The target was a protein from Mycoplasmatota with an ArsR-type helix-turn-helix domain.

Target sequence: MNQDKAMMFKALSDENRLTILELLIQGETCGCTLIDKLPISQPTMTYHLNYLANAGLITSCKEGIWKKHHVDKAKIDELIDFLTALKTSEGTCRHD

The starting binder, an antibody Fv: VH: QVQLQESGPGLVAPSQSLSITCTVSGFSLTDYFVNWVRQPPGKGLEWLGMINPDGDTYYNSALKSRLSISKDNSKSQVFLKMNSLHTDDTARYYCARSMSKGFDYWGQGTTLTVSS VL: DIVLTQSPASLSASVGETVTITCRASGNIRNLLAWYQQKQGKSPQLLVYSASKLADGVPSRFSGSGSGTQYSLKINSLQPEDFGSYYCQHDYSAPYTFGGGTKLEIK

Backbone model:
Amino acid sequence: MNQDKAMMFKALSDENRLTILELLIQGETCGCTLIDKLPISQPTMTYHLNYLANAGLITSCKEGIWKKHHVDKAKIDELIDFLTALKTSEGTCRHD
Amino acid sequence: QVQLQESGPGLVAPSQSLSITCTVSGFSLTDYFVNWVRQPPGKGLEWLGMINPDGDTYYNSALKSRLSISKDNSKSQVFLKMNSLHTDDTARYYCARSMSKGFDYWGQGTTLTVSS
Amino acid sequence: DIVLTQSPASLSASVGETVTITCRASGNIRNLLAWYQQKQGKSPQLLVYSASKLADGVPSRFSGSGSGTQYSLKINSLQPEDFGSYYCQHDYSAPYTFGGGTKLEIK
């Protein structure tokens, strides 16, 4: 149960992967144009995209000659639900 | 403290195979690329290839048919194997880590001499 | 493959002088250029990455600049410890090729 969430949080714990996700939601869905937006090599971009896909945070498909990437918003909702539950949980403290 | 250290056979005959080991400490092979670079005596630096955190490999196209890079994450070791050695493979061989800020840490290098 | 042409191949200068080494790429490398110093008998050491970003612990007298296909390393007020060889390298795409090097000799 929490193993999947830990995997997603680990994927989110990198500056370049966070930037990739931001670019994807802004419409930069092609790997070829993503490389133009970050100061990282093509092999490093491939590594980060695969990391996000393996964590379930993005899906990738080939559309013609282009590889396109999309944020999996259902997976994002799972993380939001988890964090919301942590925030809204009430602990009890004993006062003596 | 980040460290890389190469070890190899030192002297090998032509046509034989080479194996050099890069042992790392202070970082995880699951977080960084490791690159192999060589330098023939009195000459410049030549990039040979690299292995990413997931085990994907990239090679210098001129040497690709003779090179193999692998690693053992649990032993913190990266391996360079080269087949069909020539005397012009004589060089100092380095491993160096990278991700997005250049090759920030290098090993001391190990010398390979290919001689009859 | 992207070829880096480094110039000059060798250079002599006096302590206190300012020198510039250039690196020209055969294609646009998008500022993914690094500079290394190699002192005789030692491993290369990173000076600059991403064209202009100074590596940790590198003196501020070193600076990198450039864009597209033209890049430079500038060394202000040379010190005796600055002699050695300098290499540019791109890390835009594999292979991560190096320039031919510049040997800096202090008069």
């Amino acid at each position: 149960m929490n193993q999947d969430k830990a995997m997603m949080f680990k994927a989110l714990s990198d500056e370049n992967r966070l930037t990739i996700l931001e670019l994807l939601i802004q419409g930069e869905t092609c790997g070829c144009t993503l490389i133009d937006k970050l100061p990282i090599s093509q092999p490093t971009m491939t590594y980060h995209l695969n990391y996000l896909a393996n964590a379930g945070l993005i899906t990738s498909c080939k559309e013609g000659i282009w590889k396109k990437h999309h944020v999996d918003k259902a997976k994002i909702d799972e993380l939001i639900d988890f964090l919301t539950a942590l925030k809204t949980s009430e602990g009890t403290c004993r006062h003596d | 403290q980040v460290q890389l250290q190469e070890s190899g056979p030192g002297l090998v005959a032509p046509s034989q195979s080479l194996s050099i080991t890069c042992t790392v400490s202070g970082f995880s092979l699951t977080d960084y690329f490791v690159n192999w670079v060589r330098q023939p005596p009195g000459k410049g630096l030549e990039w040979l290839g690299m292995i990413n955190p997931d085990g994907d490999t990239y090679y210098n196209s001129a040497l690709k048919s003779r090179l193999s890079i692998s690693k053992d994450n649990s032993k913190s070791q990266v391996f360079l194997k080269m087949n069909s050695l020539h005397t012009d493979d004589t060089a100092r061989y380095y491993c160096a880590r990278s991700m997005s800020k250049g090759f920030d840490y290098w090993g001391q290098g190990t010398t390979l001499t290919v001689s009859s | 493959d992207i070829v880096l042409t480094q110039s000059p191949a060798s250079l002599s200068a006096s302590v206190g002088e300012t020198v510039t080494i250039t690196c020209r790429a055969s294609g646009n490398i998008r500022n993914l250029l690094a500079w290394y110093q190699q002192k005789q008998g030692k491993s290369p050491q990173l000076l600059v990455y991403s064209a202009s970003k100074l590596a940790d612990g590198v003196p501020s007298r070193f600076s990198g600049s450039g864009s597209g296909t033209q890049y430079s390393l500038k060394i202000n007020s040379l010190q005796p410890e600055d002699f050695g060889s300098y290499y540019c390298q791109h890390d835009y795409s594999a292979p991560y090729t190096f320039g031919g090097g510049t040997k800096l000799e202090i008069k």

Residues were numbered sequentially along each chain, with binder residues marked VH or VL. All structures and effects on binding came from a predictive model, and none was measured.

The site on the target centred on a loop, Pro39 to Ser41, and the helix after it. On that helix, VH Phe33 lay against Pro43, Thr44 and Tyr47. VH Met50 and Tyr58 met the target's Pro43, while VH Pro53, Asp54 and Met99 met its Tyr47. VL Leu32 and Tyr96 covered the loop, VL Tyr92 made a backbone hydrogen bond with target Gln42, and VL Arg30 formed a salt bridge with target Asp36.

When VH Y58D + VL R30K was introduced into the starting design, predicted binding declined sharply, and the variant had no reliable placement on the target. Lysine kept the positive charge that had paired with target Asp36, so replacing the ring on target Pro43 with a carboxylate seemed the likelier cause, though the substitutions were not separated.

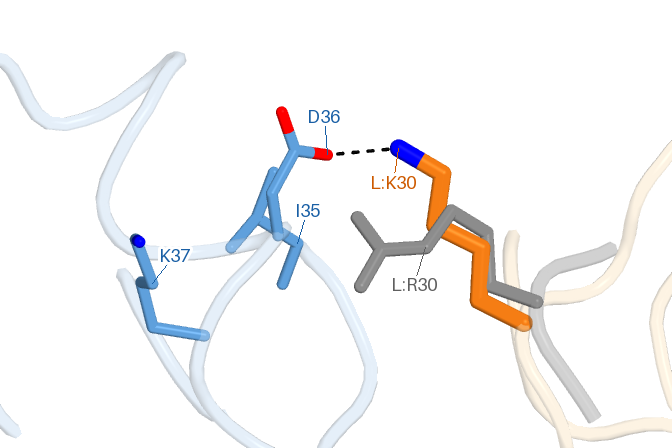
VL R30K near target Ile35, Asp36 and Lys37, with the old side chain gray, the new one orange and target residues blue. The close-ups each come from a single predicted structure, whose polar contacts are dashed; some don't hold up in repeat predictions, and the text doesn't count them.

What VL D91L did to predicted binding was strengthen it. Both side chains only grazed target Ser41, but elsewhere VH Ser100 gained a hydrogen bond to target Asn16. Removing a charge beside the interface may have helped neighbouring loops settle, although the local contacts offered no explanation. This variant became the running best.

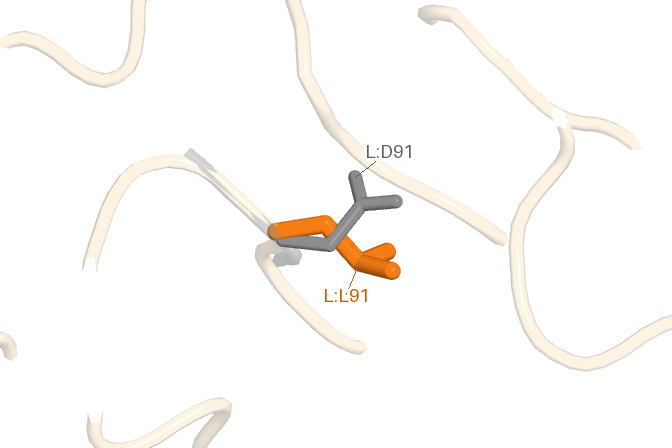
VL D91L, with no target residue near enough to be drawn.

With VH S100E + VL Y92F, modelled binding went up. VH Glu100 kept the hydrogen bond to target Asn16 and reached His48 as well, despite approaching the like charge of target Asp14. VL Phe92 gave up a hydrogen bond to target Gln42 but retained its backbone bond and packing there. Glutamate's reach may have outweighed the repulsion, though either substitution could have supplied the gain. Both were carried forward.

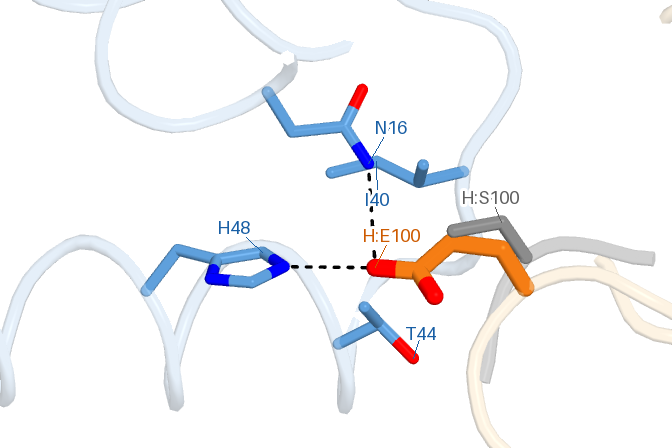
VH S100E with target Asn16, Ile40, Thr44 and His48.

The next change was VH F33T + VH Y58N, and the computed outcome was a steep decline. No dependable complex emerged. Both original rings had rested on target Pro43, with VH Phe33 also covering target Thr44 and Tyr47, and small polar side chains probably could not replace that surface.

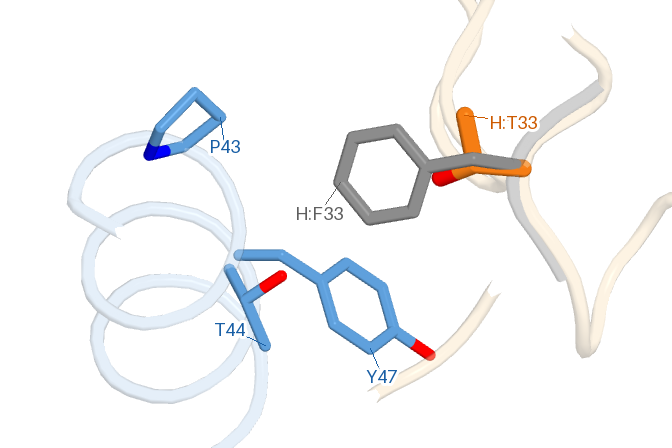
VH F33T, laid onto the earlier design's pose, with target Pro43, Thr44 and Tyr47.

After VH D54M + VL I29V, the binder showed a gain in predicted affinity. VH Asp54 had packed only against target Tyr47, whereas methionine extended along the helix to Asn50 and Tyr51. A flexible, nonpolar side chain suits such aromatic neighbours. VL position 29 made no lasting target contact either way, so methionine was the more plausible contributor. Both substitutions joined the running best.

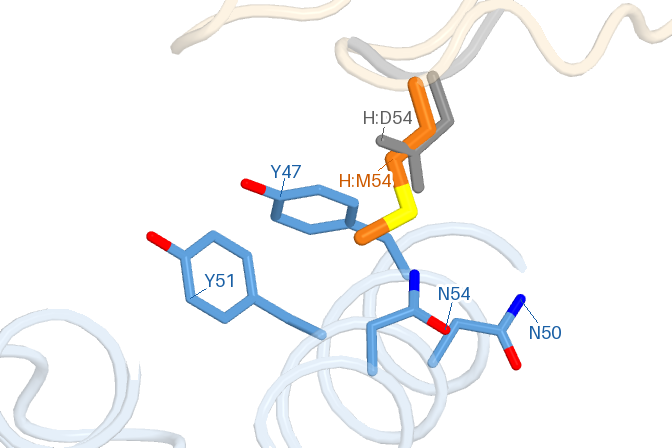
VH D54M with target Tyr47, Asn50, Tyr51 and Asn54.

When VH F33Y + VH Y58F was introduced, expected binding fell a long way, and the complex became uncertain. One ring on target Pro43 had gained a hydroxyl and the other had lost one. There may have been no room for it at VH position 33, or it may have mattered at VH position 58.

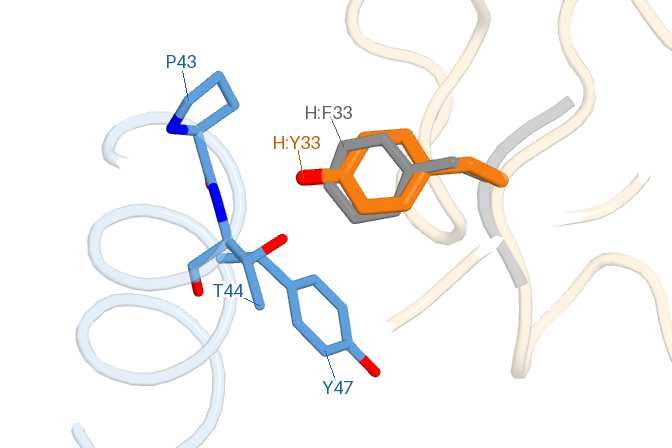
VH F33Y with target Pro43, Thr44 and Tyr47.

What VH F33A did to modelled binding was weaken it greatly. Alanine held none of the ring's contacts with target Pro43, Thr44 and Tyr47. Because this substitution came alone, the loss could be assigned to it, presumably because a methyl group could not reach across to the helix.

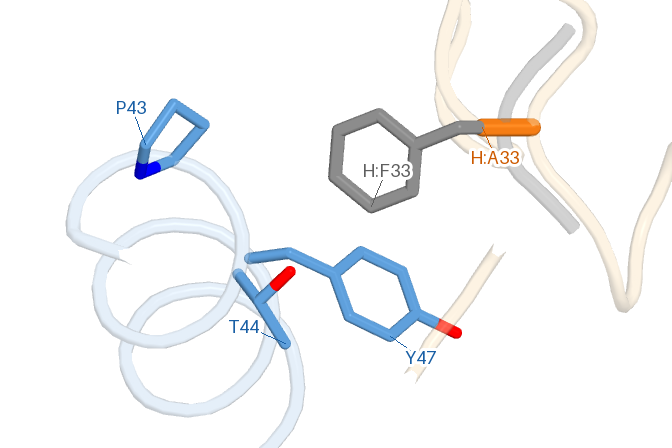
VH F33A with target Pro43, Thr44 and Tyr47.

With VH D56E + VL L32F, predicted binding went far down. Yet VH Glu56 turned a glancing contact with target Asn50 into a hydrogen bond, VL Phe32 added target Ser41 to leucine's Pro39 and Ile40, and VH Met54 reached target Asn54. VH Glu100 also no longer sat close to target Asp14. VL Tyr96, however, stopped packing against target Ser41. The larger ring may have crowded the loop, but the contacts did not readily explain so large a loss.

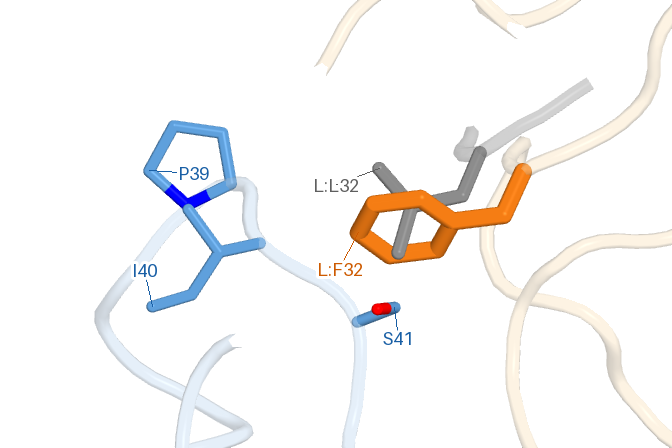
VL L32F with target Pro39, Ile40 and Ser41.

Another variant carried VH F33L + VH E100D, and the computed outcome was a large decline, with no trustworthy arrangement of the complex. Leucine lacked the flat face that had lain on the target helix, and the shorter aspartate might have missed target Asn16 while keeping the charge that opposed Asp14. Either could have contributed.

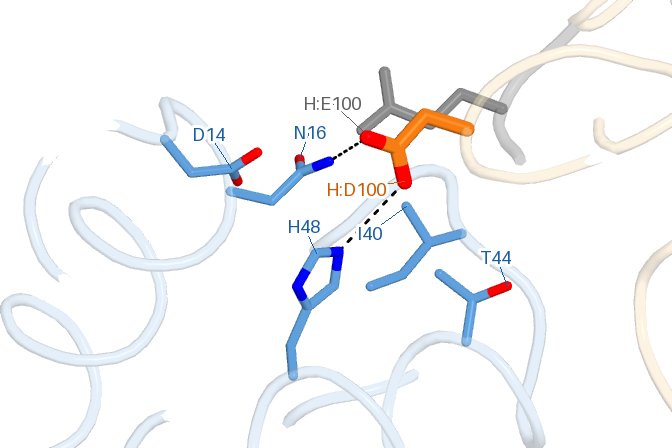
VH E100D with target Asp14, Asn16, Ile40, Thr44 and His48.

After VH Y58R + VL F92Y, the binder showed a loss in predicted affinity relative to the running best. Arginine still lay against target Pro43, and VL Tyr92 recovered its extra hydrogen bond to target Gln42. That bond evidently was not enough, perhaps because arginine matched the proline less well than an aromatic ring had.

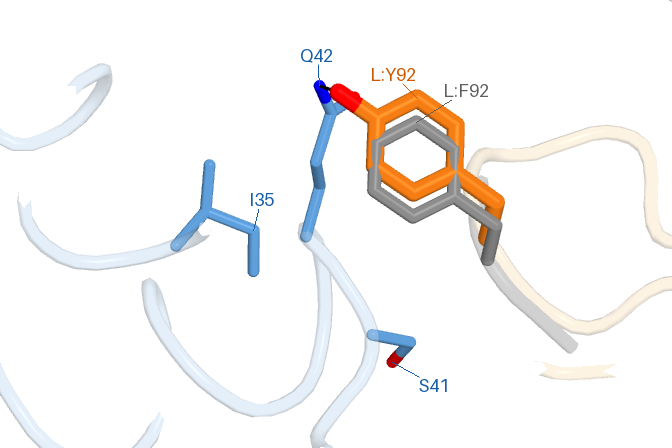
VL F92Y with target Ile35, Ser41 and Gln42.

When VH M54W was introduced into the running best, modelled binding declined. Tryptophan kept target Tyr47 and Tyr51 but lost Asn50. Its rigid bulk apparently followed this stretch of helix less closely than methionine's flexible chain.

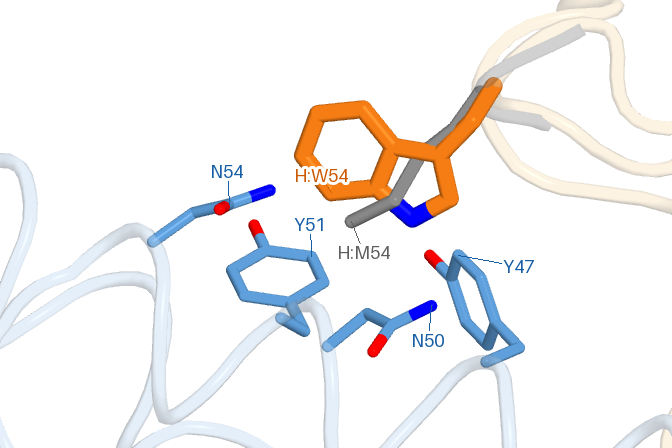
VH M54W with target Tyr47, Asn50, Tyr51 and Asn54.

What VH M54I + VL S93L did to expected binding was weaken it. The shorter, branched isoleucine lost target Tyr51 and only brushed Tyr47 and Asn50, suggesting that nonpolar character without reach was insufficient. VL Leu93 packed against target Gln42, which serine had scarcely met, but VL Phe92 lost its own packing there.

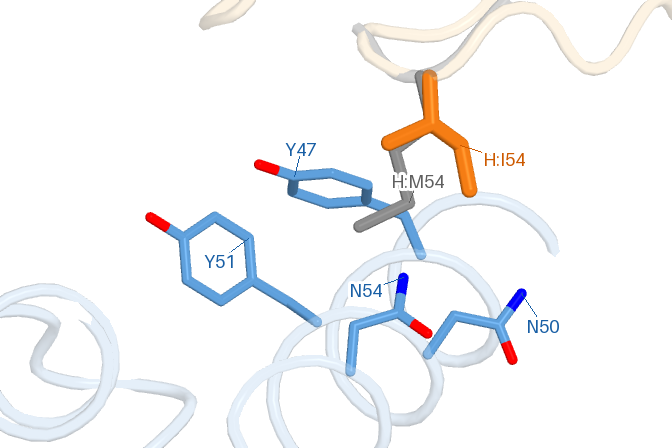
VH M54I with target Tyr47, Asn50, Tyr51 and Asn54.

With VH M54D + VL Y96L, computed binding went down steeply. Aspartate gave up target Asn50 and Tyr51, keeping only Tyr47. Leucine lost both the tyrosine's hydrogen bond to target Ser41 and its packing against Ser41 and Pro43. Losing contacts on both chains at once probably accounted for the size of the drop.

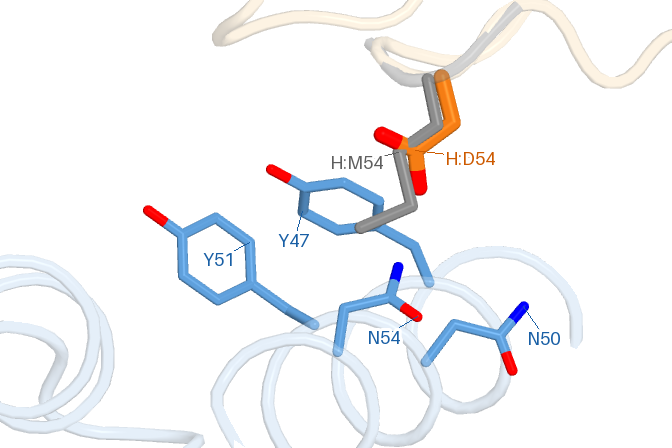
VH M54D with target Tyr47, Asn50, Tyr51 and Asn54.

The binder was then given VH Y58H + VL L32D, and the predicted outcome was a severe decline. The variant could not be placed with confidence. Histidine offered target Pro43 a smaller, more polar ring, while aspartate put a charge where leucine had met the nonpolar target residues Pro39 and Ile40. Both were plausible mismatches.

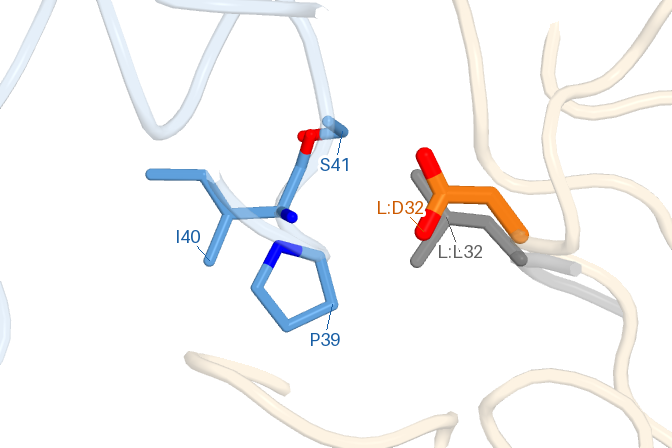
VL L32D with target Pro39, Ile40 and Ser41.

After VH F33L + VL L91G, the binder showed a large loss in expected affinity and no settled position on the target. The ring against target Pro43, Thr44 and Tyr47 was again missing. VL Leu91 had hardly contacted target Ser41, but glycine may have loosened its loop, so neither substitution could be blamed alone.

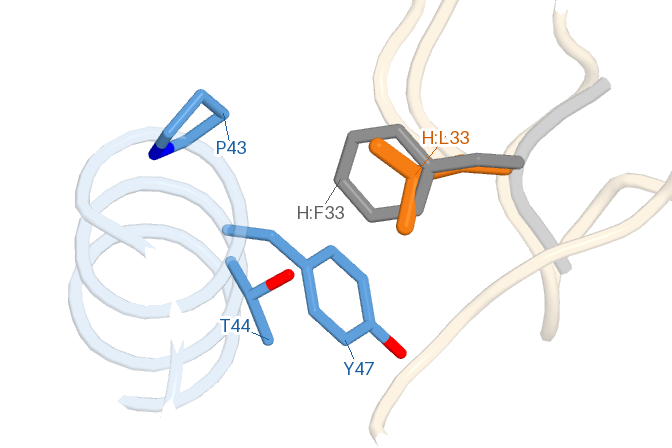
VH F33L with target Pro43, Thr44 and Tyr47.

The best design overall carried VH D54M + VH S100E + VL I29V + VL D91L + VL Y92F. It was predicted to bind far better than the start, with a confidently modelled interface.

Its sequence: VH: QVQLQESGPGLVAPSQSLSITCTVSGFSLTDYFVNWVRQPPGKGLEWLGMINPMGDTYYNSALKSRLSISKDNSKSQVFLKMNSLHTDDTARYYCARSMEKGFDYWGQGTTLTVSS VL: DIVLTQSPASLSASVGETVTITCRASGNVRNLLAWYQQKQGKSPQLLVYSASKLADGVPSRFSGSGSGTQYSLKINSLQPEDFGSYYCQHLFSAPYTFGGGTKLEIK

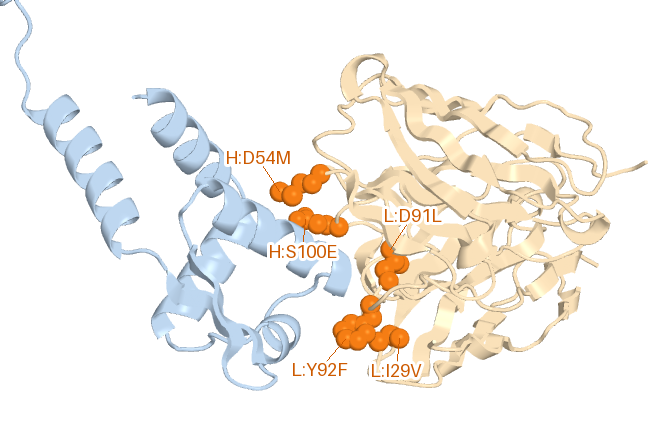
The whole final complex, with the target pale blue, the binder pale orange and side chains that differ from the start as orange spheres.

What the predictions favored was close aromatic and nonpolar packing around target Pro43 and Tyr47. Phenylalanine at VH 33 had the clearest support, since every variant replacing it fared far worse. Tyrosines at VH 58 and VL 96 also appeared worth keeping, though neither was changed alone. At VH 54, long and flexible methionine suited target Tyr47, Asn50 and Tyr51 best.

Around that core, the favored design had leucine at VL 32 against the target loop, leucine in place of aspartate at VL 91, and phenylalanine at VL 92, backbone-bonded to target Gln42. Charged side chains had polar partners, VH Glu100 with target Asn16 and VL Arg30 with target Asp36. The predictions argued against shrinking the central rings, putting charges on nonpolar patches, or using bulky or branched residues at VH 54, and an added hydrogen bond was no guarantee of better modelled binding.